# Side chain by side chain: a minibinder for dihydrofolate reductase

The target is dihydrofolate reductase from Allobaculum.

Target sequence: MIRLDAIAAVGRNGEIGWKGDMPWKRGLKQDLKFFRKVTMKRPVIMGCNTWKSLPGLLPGRLHLVLTSHEINREGVLTFSTVEDCLKWLDAYKKQNVHVPESIALDHGTVFEQPDAFVIGGASIYRAFLPYCSRLILTEIDADFEADTYFPDFDRNQYSRQVLDEQEDGSYHTRHVVWMRTTDPAGEE

Starting binder: MTLEELKEILDKLEELSDELIDYADELEENDDDYDEDKRKEFKKMFEAIFMAFMHVEYLLYEAENND

The predicted pose of the binder on its target:
Amino acid sequence: MIRLDAIAAVGRNGEIGWKGDMPWKRGLKQDLKFFRKVTMKRPVIMGCNTWKSLPGLLPGRLHLVLTSHEINREGVLTFSTVEDCLKWLDAYKKQNVHVPESIALDHGTVFEQPDAFVIGGASIYRAFLPYCSRLILTEIDADFEADTYFPDFDRNQYSRQVLDEQEDGSYHTRHVVWMRTTDPAGEE
Amino acid sequence: MTLEELKEILDKLEELSDELIDYADELEENDDDYDEDKRKEFKKMFEAIFMAFMHVEYLLYEAENND
């Protein structure tokens, strides 16, 4: 079974976007460091809009883009459906068994890597949510103006573990793992 | 490039990132005409630094996991 994590930074009310940018703009330097560390050498799954917003290819990460458009770049694969992406990941996992699975965090807690990360946007989070075993959320203790939100999920179907807490710029933040405690989508 | 040199570059990138955040915050507070063009330029600079971090950290990872 492919282990997927959704990874996102969210405001207090699930805010993830405002007028094509993050509501906190440039402000979460430590969260960007966390993102770079935990995603190292794992495929990243995204929608077309997120792909277009990347400042460049993320080195060491295979880019899996949900789109009907052709993208002819080394290190980039495109899929028209969630199902095709998942089938490809299953075959990919069978061929690639030698990647480190655990990352030591600064405070001594160990983060166990998934097979791939879902990195957005909102429609892609929503489409992959039934297949994610974990939601890796950076919870920001602030309200923001937003037009885009992380998909609603039934918190009673998850256990919550705080990995760390920090002051990141002007914000108090926590890196949190929401782990699914029930079977997603009725699959074994 | 040596492992020690890569670590030094990361330290310098951290310092530069802190300075740019301070500059951007100061301009927003003190410039009545802080505008779209300035915001776009700072976004580009932060994106360039983010990518520099990505590449240096990748090289460091490769050096530490060398065969």
């Amino acid at each position: 079974m492919i282990r997927l994590d959704a990874i996102a930074a969210v405001g207090r009310n699930g805010e993830i976007g405002w007028k094509g940018d993050m509501p906190w703009k440039r402000g979460l330097k430590q969260d960007l460091k966390f993102f770079r560390k935990v995603t190292m050498k794992r495929p990243v799954i995204m929608g077309c809009n997120t792909w277009k917003s990347l400042p460049g290819l993320l080195p060491g990460r295979l880019h899996l883009v949900l789109t009907s458009h052709e993208i002819n770049r080394e290190g980039v694969l495109t899929f028209s459906t969630v199902e095709d992406c998942l089938k490809w990941l299953d075959a990919y996992k069978k061929q690639n068994v030698h990647v480190p699975e655990s990352i030591a965090l600064d405070h001594g807690t160990v983060f166990e890597q998934p097979d791939a990360f879902v990195i957005g946007g909102a429609s892609i989070y929503r489409a992959f949510l039934p297949y994610c075993s974990r939601l890796i959320l950076t919870e920001i203790d602030a309200d923001f103006e937003a037009d885009t939100y992380f998909p609603d999920f039934d918190r009673n179907q998850y256990s919550r573990q705080v990995l760390d807490e920090q002051e990141d710029g002007s914000y108090h933040t926590r890196h949190v793992v929401w782990m699914r405690t029930t079977d997603p989508a009725g699959e074994e | 490039m040596t492992l020690e040199e890569l670590k030094e570059i990361l330290d310098k990138l951290e310092e530069l990132s802190d300075e740019l955040i301070d500059y951007a915050d100061e301009l927003e507070e003190n410039d009545d005409d802080y505008d779209e063009d300035k915001r776009k330029e700072f976004k580009k600079m932060f994106e360039a630094i983010f990518m520099a971090f990505m590449h240096v950290e990748y090289l460091l990872y490769e050096a530490e996991n060398n065969d």

Every structure and outcome here is predicted, and none rests on a binding measurement.

## 1. What do D25F and K43V do?

The starting binder is our first reference, the design to beat. Its D25 forms a salt bridge with target R26, while K43 grazes target G20 and D21. With both changed, predicted affinity is far lower, and no reliable pose emerges. Losing the acid beside R26 may contribute.

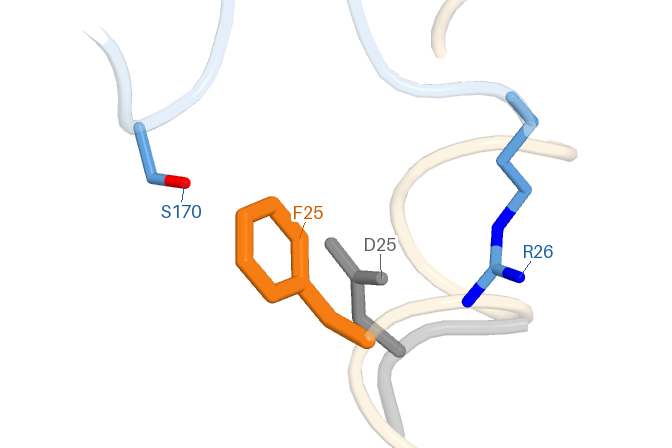
D25F overlaid on the earlier pose near target R26 and S170, with old side chains gray, new ones orange and target residues blue throughout the close-ups. The close-ups each come from a single predicted structure, whose polar contacts are dashed; some don't hold up in repeat predictions, and the text doesn't count them.

## 2. How do A24W and M54Y fare?

Binder A24 brushes target R26, and M54 lies against target R36, L58, P59 and R61. Predicted affinity is much lower, and the binder's placement becomes uncertain. Either large ring could crowd the interface.

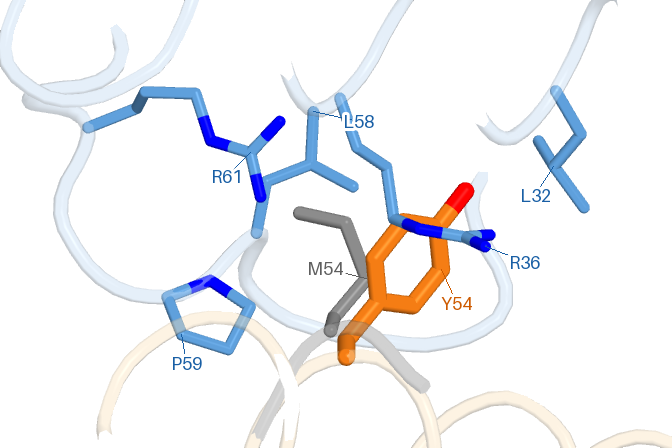
M54Y among target L32, R36, L58, P59 and R61.

## 3. What follows from E28R and Y34A?

Binder E28 pairs with target R26, while Y34, in a loop, has no steady target contact. The variant has lower predicted affinity and no dependable pose. Arginine may repel R26, though losing Y34 could also matter.

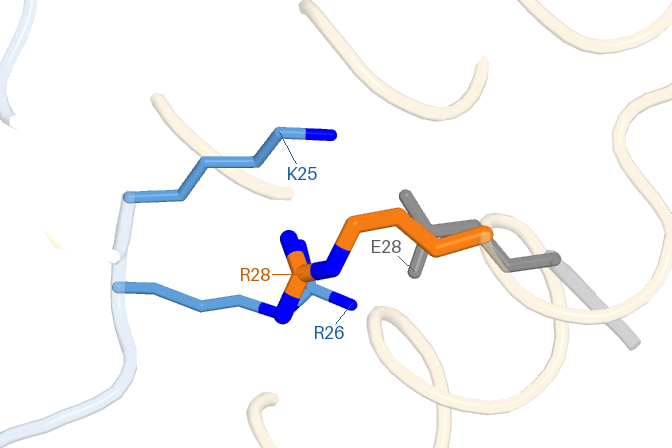
E28R overlaid on the earlier pose, beside target K25 and R26.

## 4. What does R39E do?

R39, in the binder's second helix, makes no lasting contact with the target. Reversing its charge gives far higher predicted affinity, and R39E joins the reference.

E39 forms a salt bridge with target R26. Elsewhere, binder K43 pairs with target D21, and binder F50 reaches target F35. Swapping a positive charge for a negative one likely turns repulsion from this basic loop into attraction.

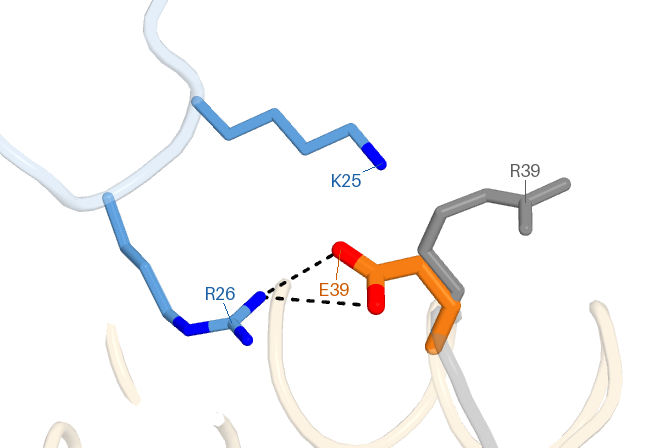
R39E beside target K25 and R26.

## 5. What happens with F50Y and F53G?

Binder F50 rests on target L32, F35 and R36, and F53 also leans on R36. Predicted affinity comes out much lower.

Y50 hydrogen-bonds to the backbone of target L32 but leaves F35, and G53 hardly reaches R36. Binder E14 trades target K29 for K33 and R36. The new bonds may not repay the lost packing, and glycine tends to destabilize helices.

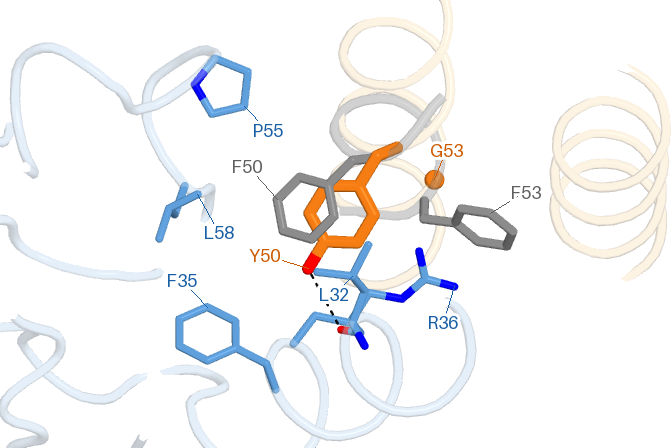
F50Y and F53G with target L32, F35, R36, P55 and L58.

## 6. Where do A24S and Y61F lead?

In the reference, A24 now sits against target R26, and Y61 covers target M40 and K41. These small changes leave predicted affinity far lower.

S24 only skims R26, F61 keeps the same partners, and binder F50 loses target F35. Serine's weaker preference for helices may play a part, but the contacts do not explain so large a drop.

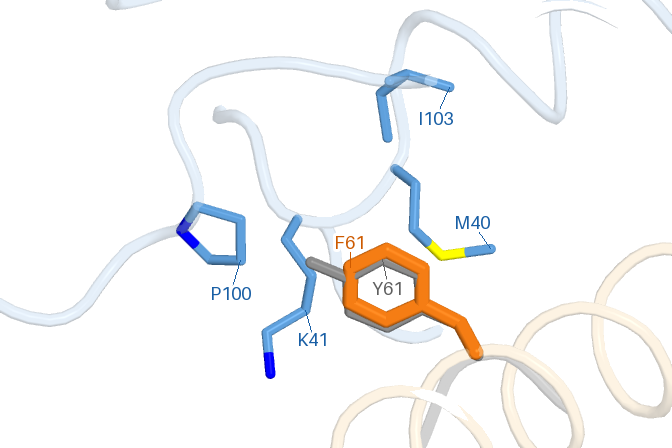
Y61F near target M40, K41, P100 and I103.

## 7. What does F53M do on its own?

Binder F53 lies against target R36. With methionine there, predicted affinity is much lower.

M53 still touches R36, but the binder's first helix changes its contacts: A24 and D25 let go of target R26, and E14 moves from target K29 to K33. A flat ring probably supports the arginine, and the surrounding pose, better than a flexible chain does.

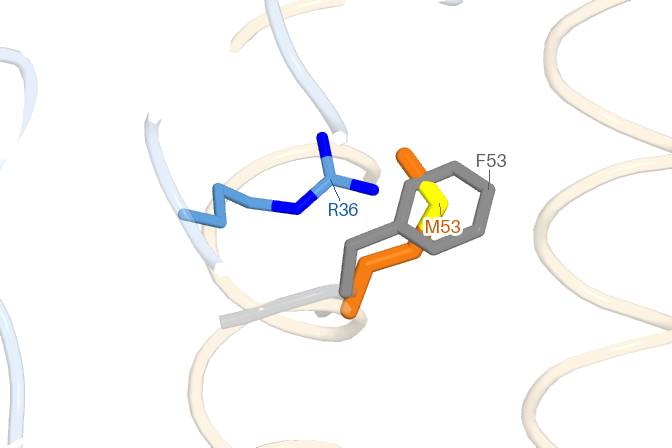
F53M beside target R36.

## 8. How about E28R with Y58R?

Binder E28 now bridges target K25 and R26, while Y58 rests on target P59 and G60. Predicted affinity is far lower, with no convincing bound arrangement. Both changes bring positive charge to a surface rich in lysine and arginine, so repulsion is plausible.

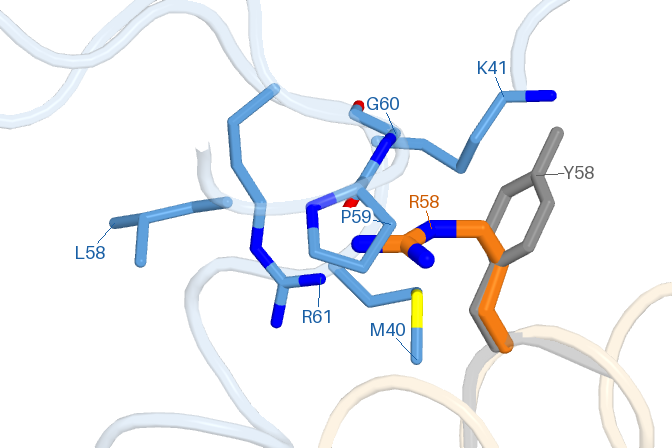
Y58R overlaid on the earlier pose, near target M40, K41, P59 and G60.

## 9. What comes of S17W and H55Y?

Binder S17 just reaches target K29, and H55 contacts target P59. Predicted affinity is higher, so both changes enter the reference.

W17 spreads across target K29 and L32, while Y55 stays on P59. Binder I21 gains contact with target R26, though binder F50 loses target F35. Tryptophan likely covers nonpolar surface that serine left open, and tyrosine suits proline's ring, but their contributions cannot be separated.

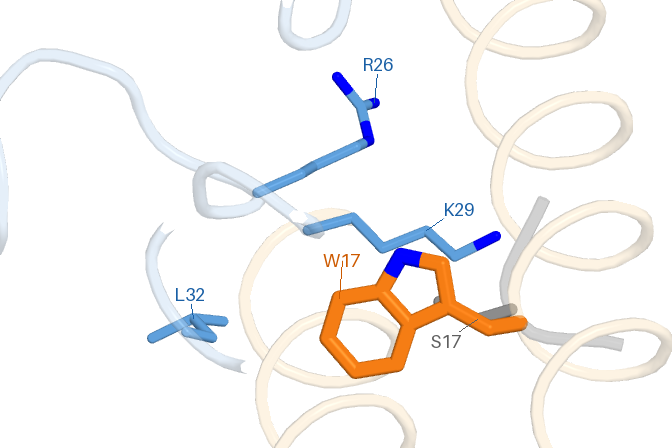
S17W with target R26, K29 and L32.

## 10. What is the effect of E14Y and D25E?

In this reference, E14 pairs with target K33 and D25 with target R26. The changes yield much lower predicted affinity and an unresolved pose. Tyrosine gives up a salt bridge, and glutamate's extra length may misplace its charge. Either could be responsible.

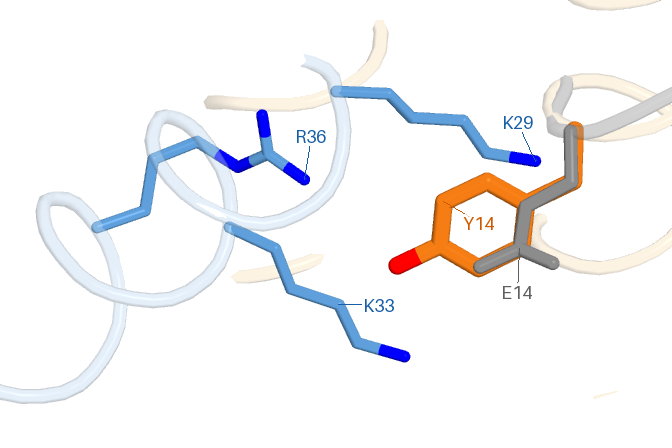
E14Y overlaid on the earlier pose, near target K29, K33 and R36.

## 11. How does M54Y fare alongside E62T?

Binder M54 nestles among target R36, L58, P59 and R61, while E62 pairs with target K41. Predicted affinity is far lower, and the binder finds no clear placement. As in trial 2, tyrosine may be too bulky, although threonine also removes the acid facing K41.

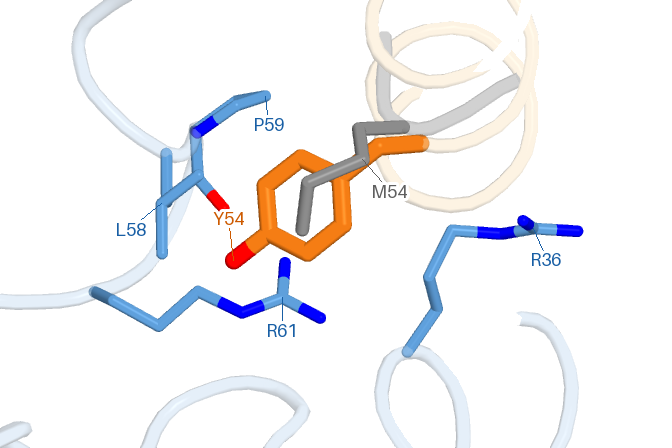
M54Y overlaid on the earlier pose, among target R36, L58, P59 and R61.

## 12. What do F53R and E62D bring?

Binder F53 supports target R36, and E62 bridges to target K41. The result is much lower predicted affinity, without a trustworthy pose. R53 would set like charge against R36, and the shorter aspartate might fall short of K41.

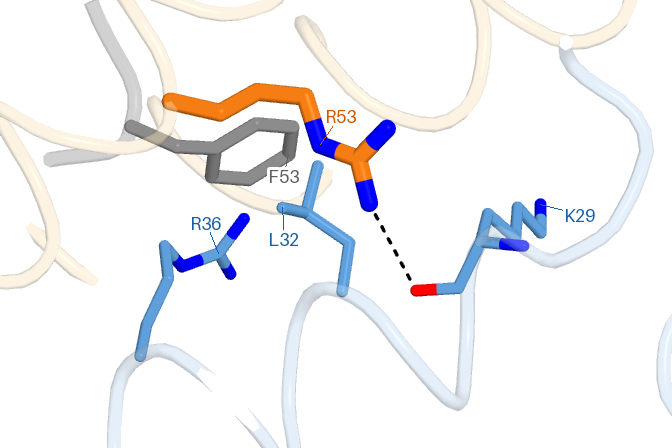
F53R near target K29, L32 and R36.

## 13. And F53A with E57R?

Binder F53 and E57 both press on target R36, with E57 also forming a salt bridge. Predicted affinity is far lower, and the pose is in doubt. The pair strips both the ring and the countercharge from R36, probably leaving it facing a repellent arginine.

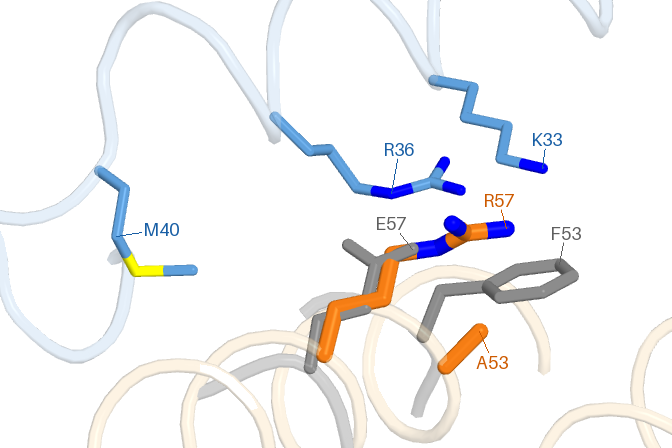
E57R and F53A overlaid on the earlier pose, near target K33, R36 and M40.

## 14. Where do K43N and M51D take the design?

Binder K43 pairs with target D21, and M51 lies over target P55 and G56. This variant has much lower predicted affinity and no settled binding mode. Asparagine cannot keep the salt bridge, and aspartate is likely costly to bury against proline.

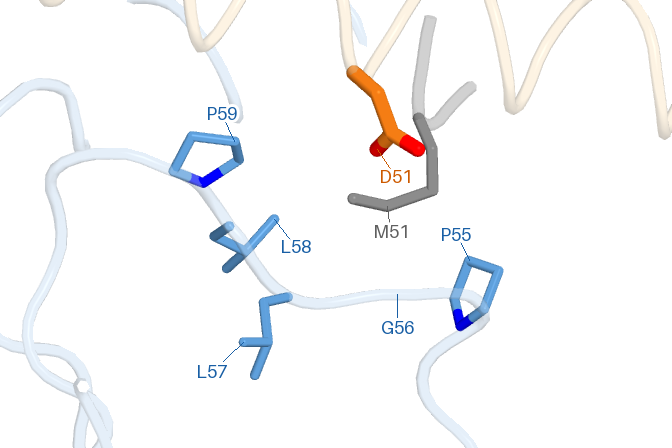
M51D beside the target loop from P55 to P59.

## 15. What happens with E57Q and Y61W?

Binder E57 touches target R36 and balances its charge, while Y61 sits on target M40 and K41. Predicted affinity ends up far lower, with no firm pose. Glutamine keeps the shape but loses the charge, and tryptophan may not fit where tyrosine does.

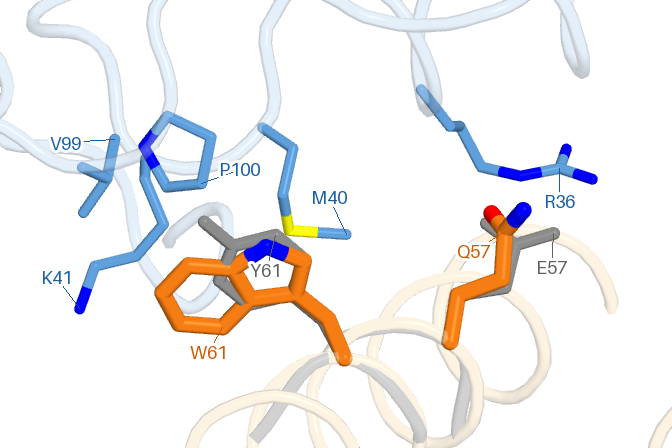
E57Q and Y61W overlaid on the earlier pose, near target R36, M40, K41 and P100.

## 16. How do E14D and I21Y play out?

Binder E14 pairs with target K33, and I21 contacts target R26. Together the changes give higher predicted affinity, and both are kept.

D14 pairs with target K29, while Y21 lies on target R26 and G27. Binder D25, E28 and E39 lose their bridges to R26, with E39 turning to target K25, and binder K43 comes close to R26's like charge. Better packing or a better-placed acid may outweigh these costs, but the contacts leave the gain largely unexplained.

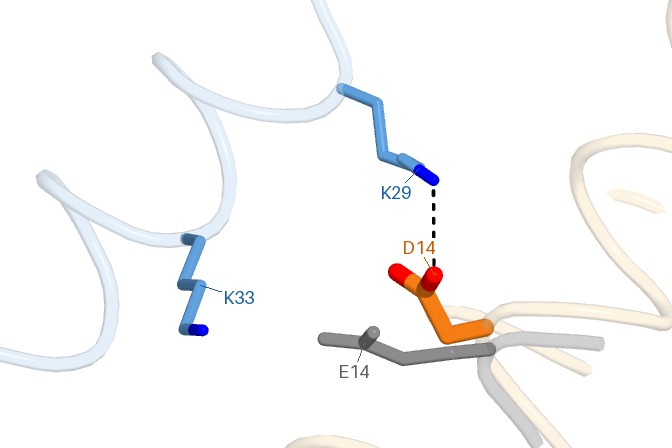
E14D beside target K29 and K33.

## 17. What do E8K and M54A do?

Binder E8 has no steady target partner, whereas M54 touches target R36, L58, P59 and R61. Predicted affinity is higher, and both changes carry forward.

K8 likewise has no steady partner, and A54 retains only P59. Binder A24 and D25 regain target R26, E28 pairs with target K25, and K43 moves clear of R26, while Y21 loses target G27 and E39 loses K25. A small residue at 54 may let the helices settle better, consistent with both M54Y results, though E8K could contribute indirectly.

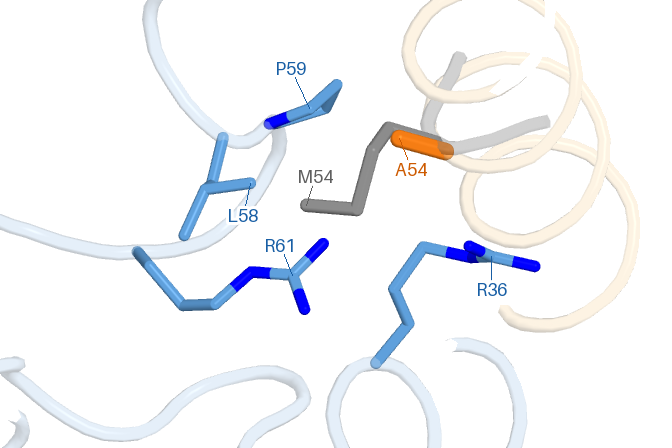
M54A among target R36, L58, P59 and R61.

## What does this target want?

The best design comes from trial 17 and carries E8K, E14D, S17W, I21Y, R39E, M54A and H55Y. Its predicted affinity is far higher than the starting binder's, and its interface is modelled with confidence.

Final binder: MTLEELKKILDKLDELWDELYDYADELEENDDDYDEDKEKEFKKMFEAIFMAFAYVEYLLYEAENND

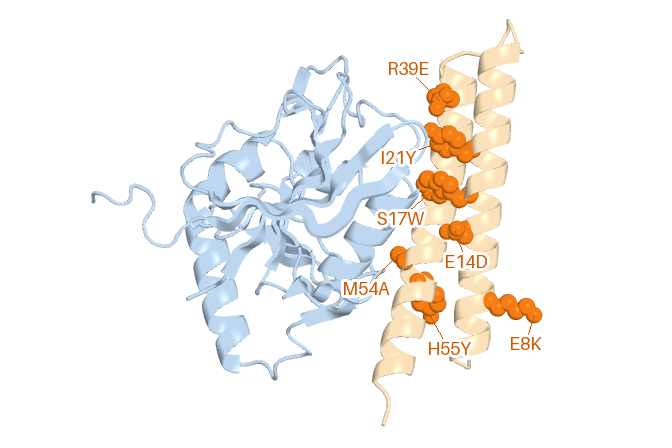
The final complex, with the target pale blue, the binder pale orange and side chains that differ from the start as orange spheres.

The predictions favor acids facing the target's basic residues. Binder D14 and D18 meet K29; D25, E28 and E39 surround the K25–R26 loop; E57 meets R36; and E62 meets K41. Binder K43 supplies the opposite charge for target D21. Of these, only E39's benefit is isolated by a single change.

They also favor rings against nonpolar surfaces, including lysine and arginine stems. Binder W17 covers K29 and L32, Y21 and F46 lie on R26, and Y34 hydrogen-bonds to it. Binder F50 and F53 support R36, while Y55, Y58 and Y61 cover the patch formed by P59, M40 and K41. The best design keeps binder M51 over target P55, and alanines at 24 and 54.

The predictions argue most directly against arginine at binder position 39 and against replacing F53. Paired changes also suggest avoiding bulk at 24 or 54, an acid at 51, and positive charge at 28, 57 or 58.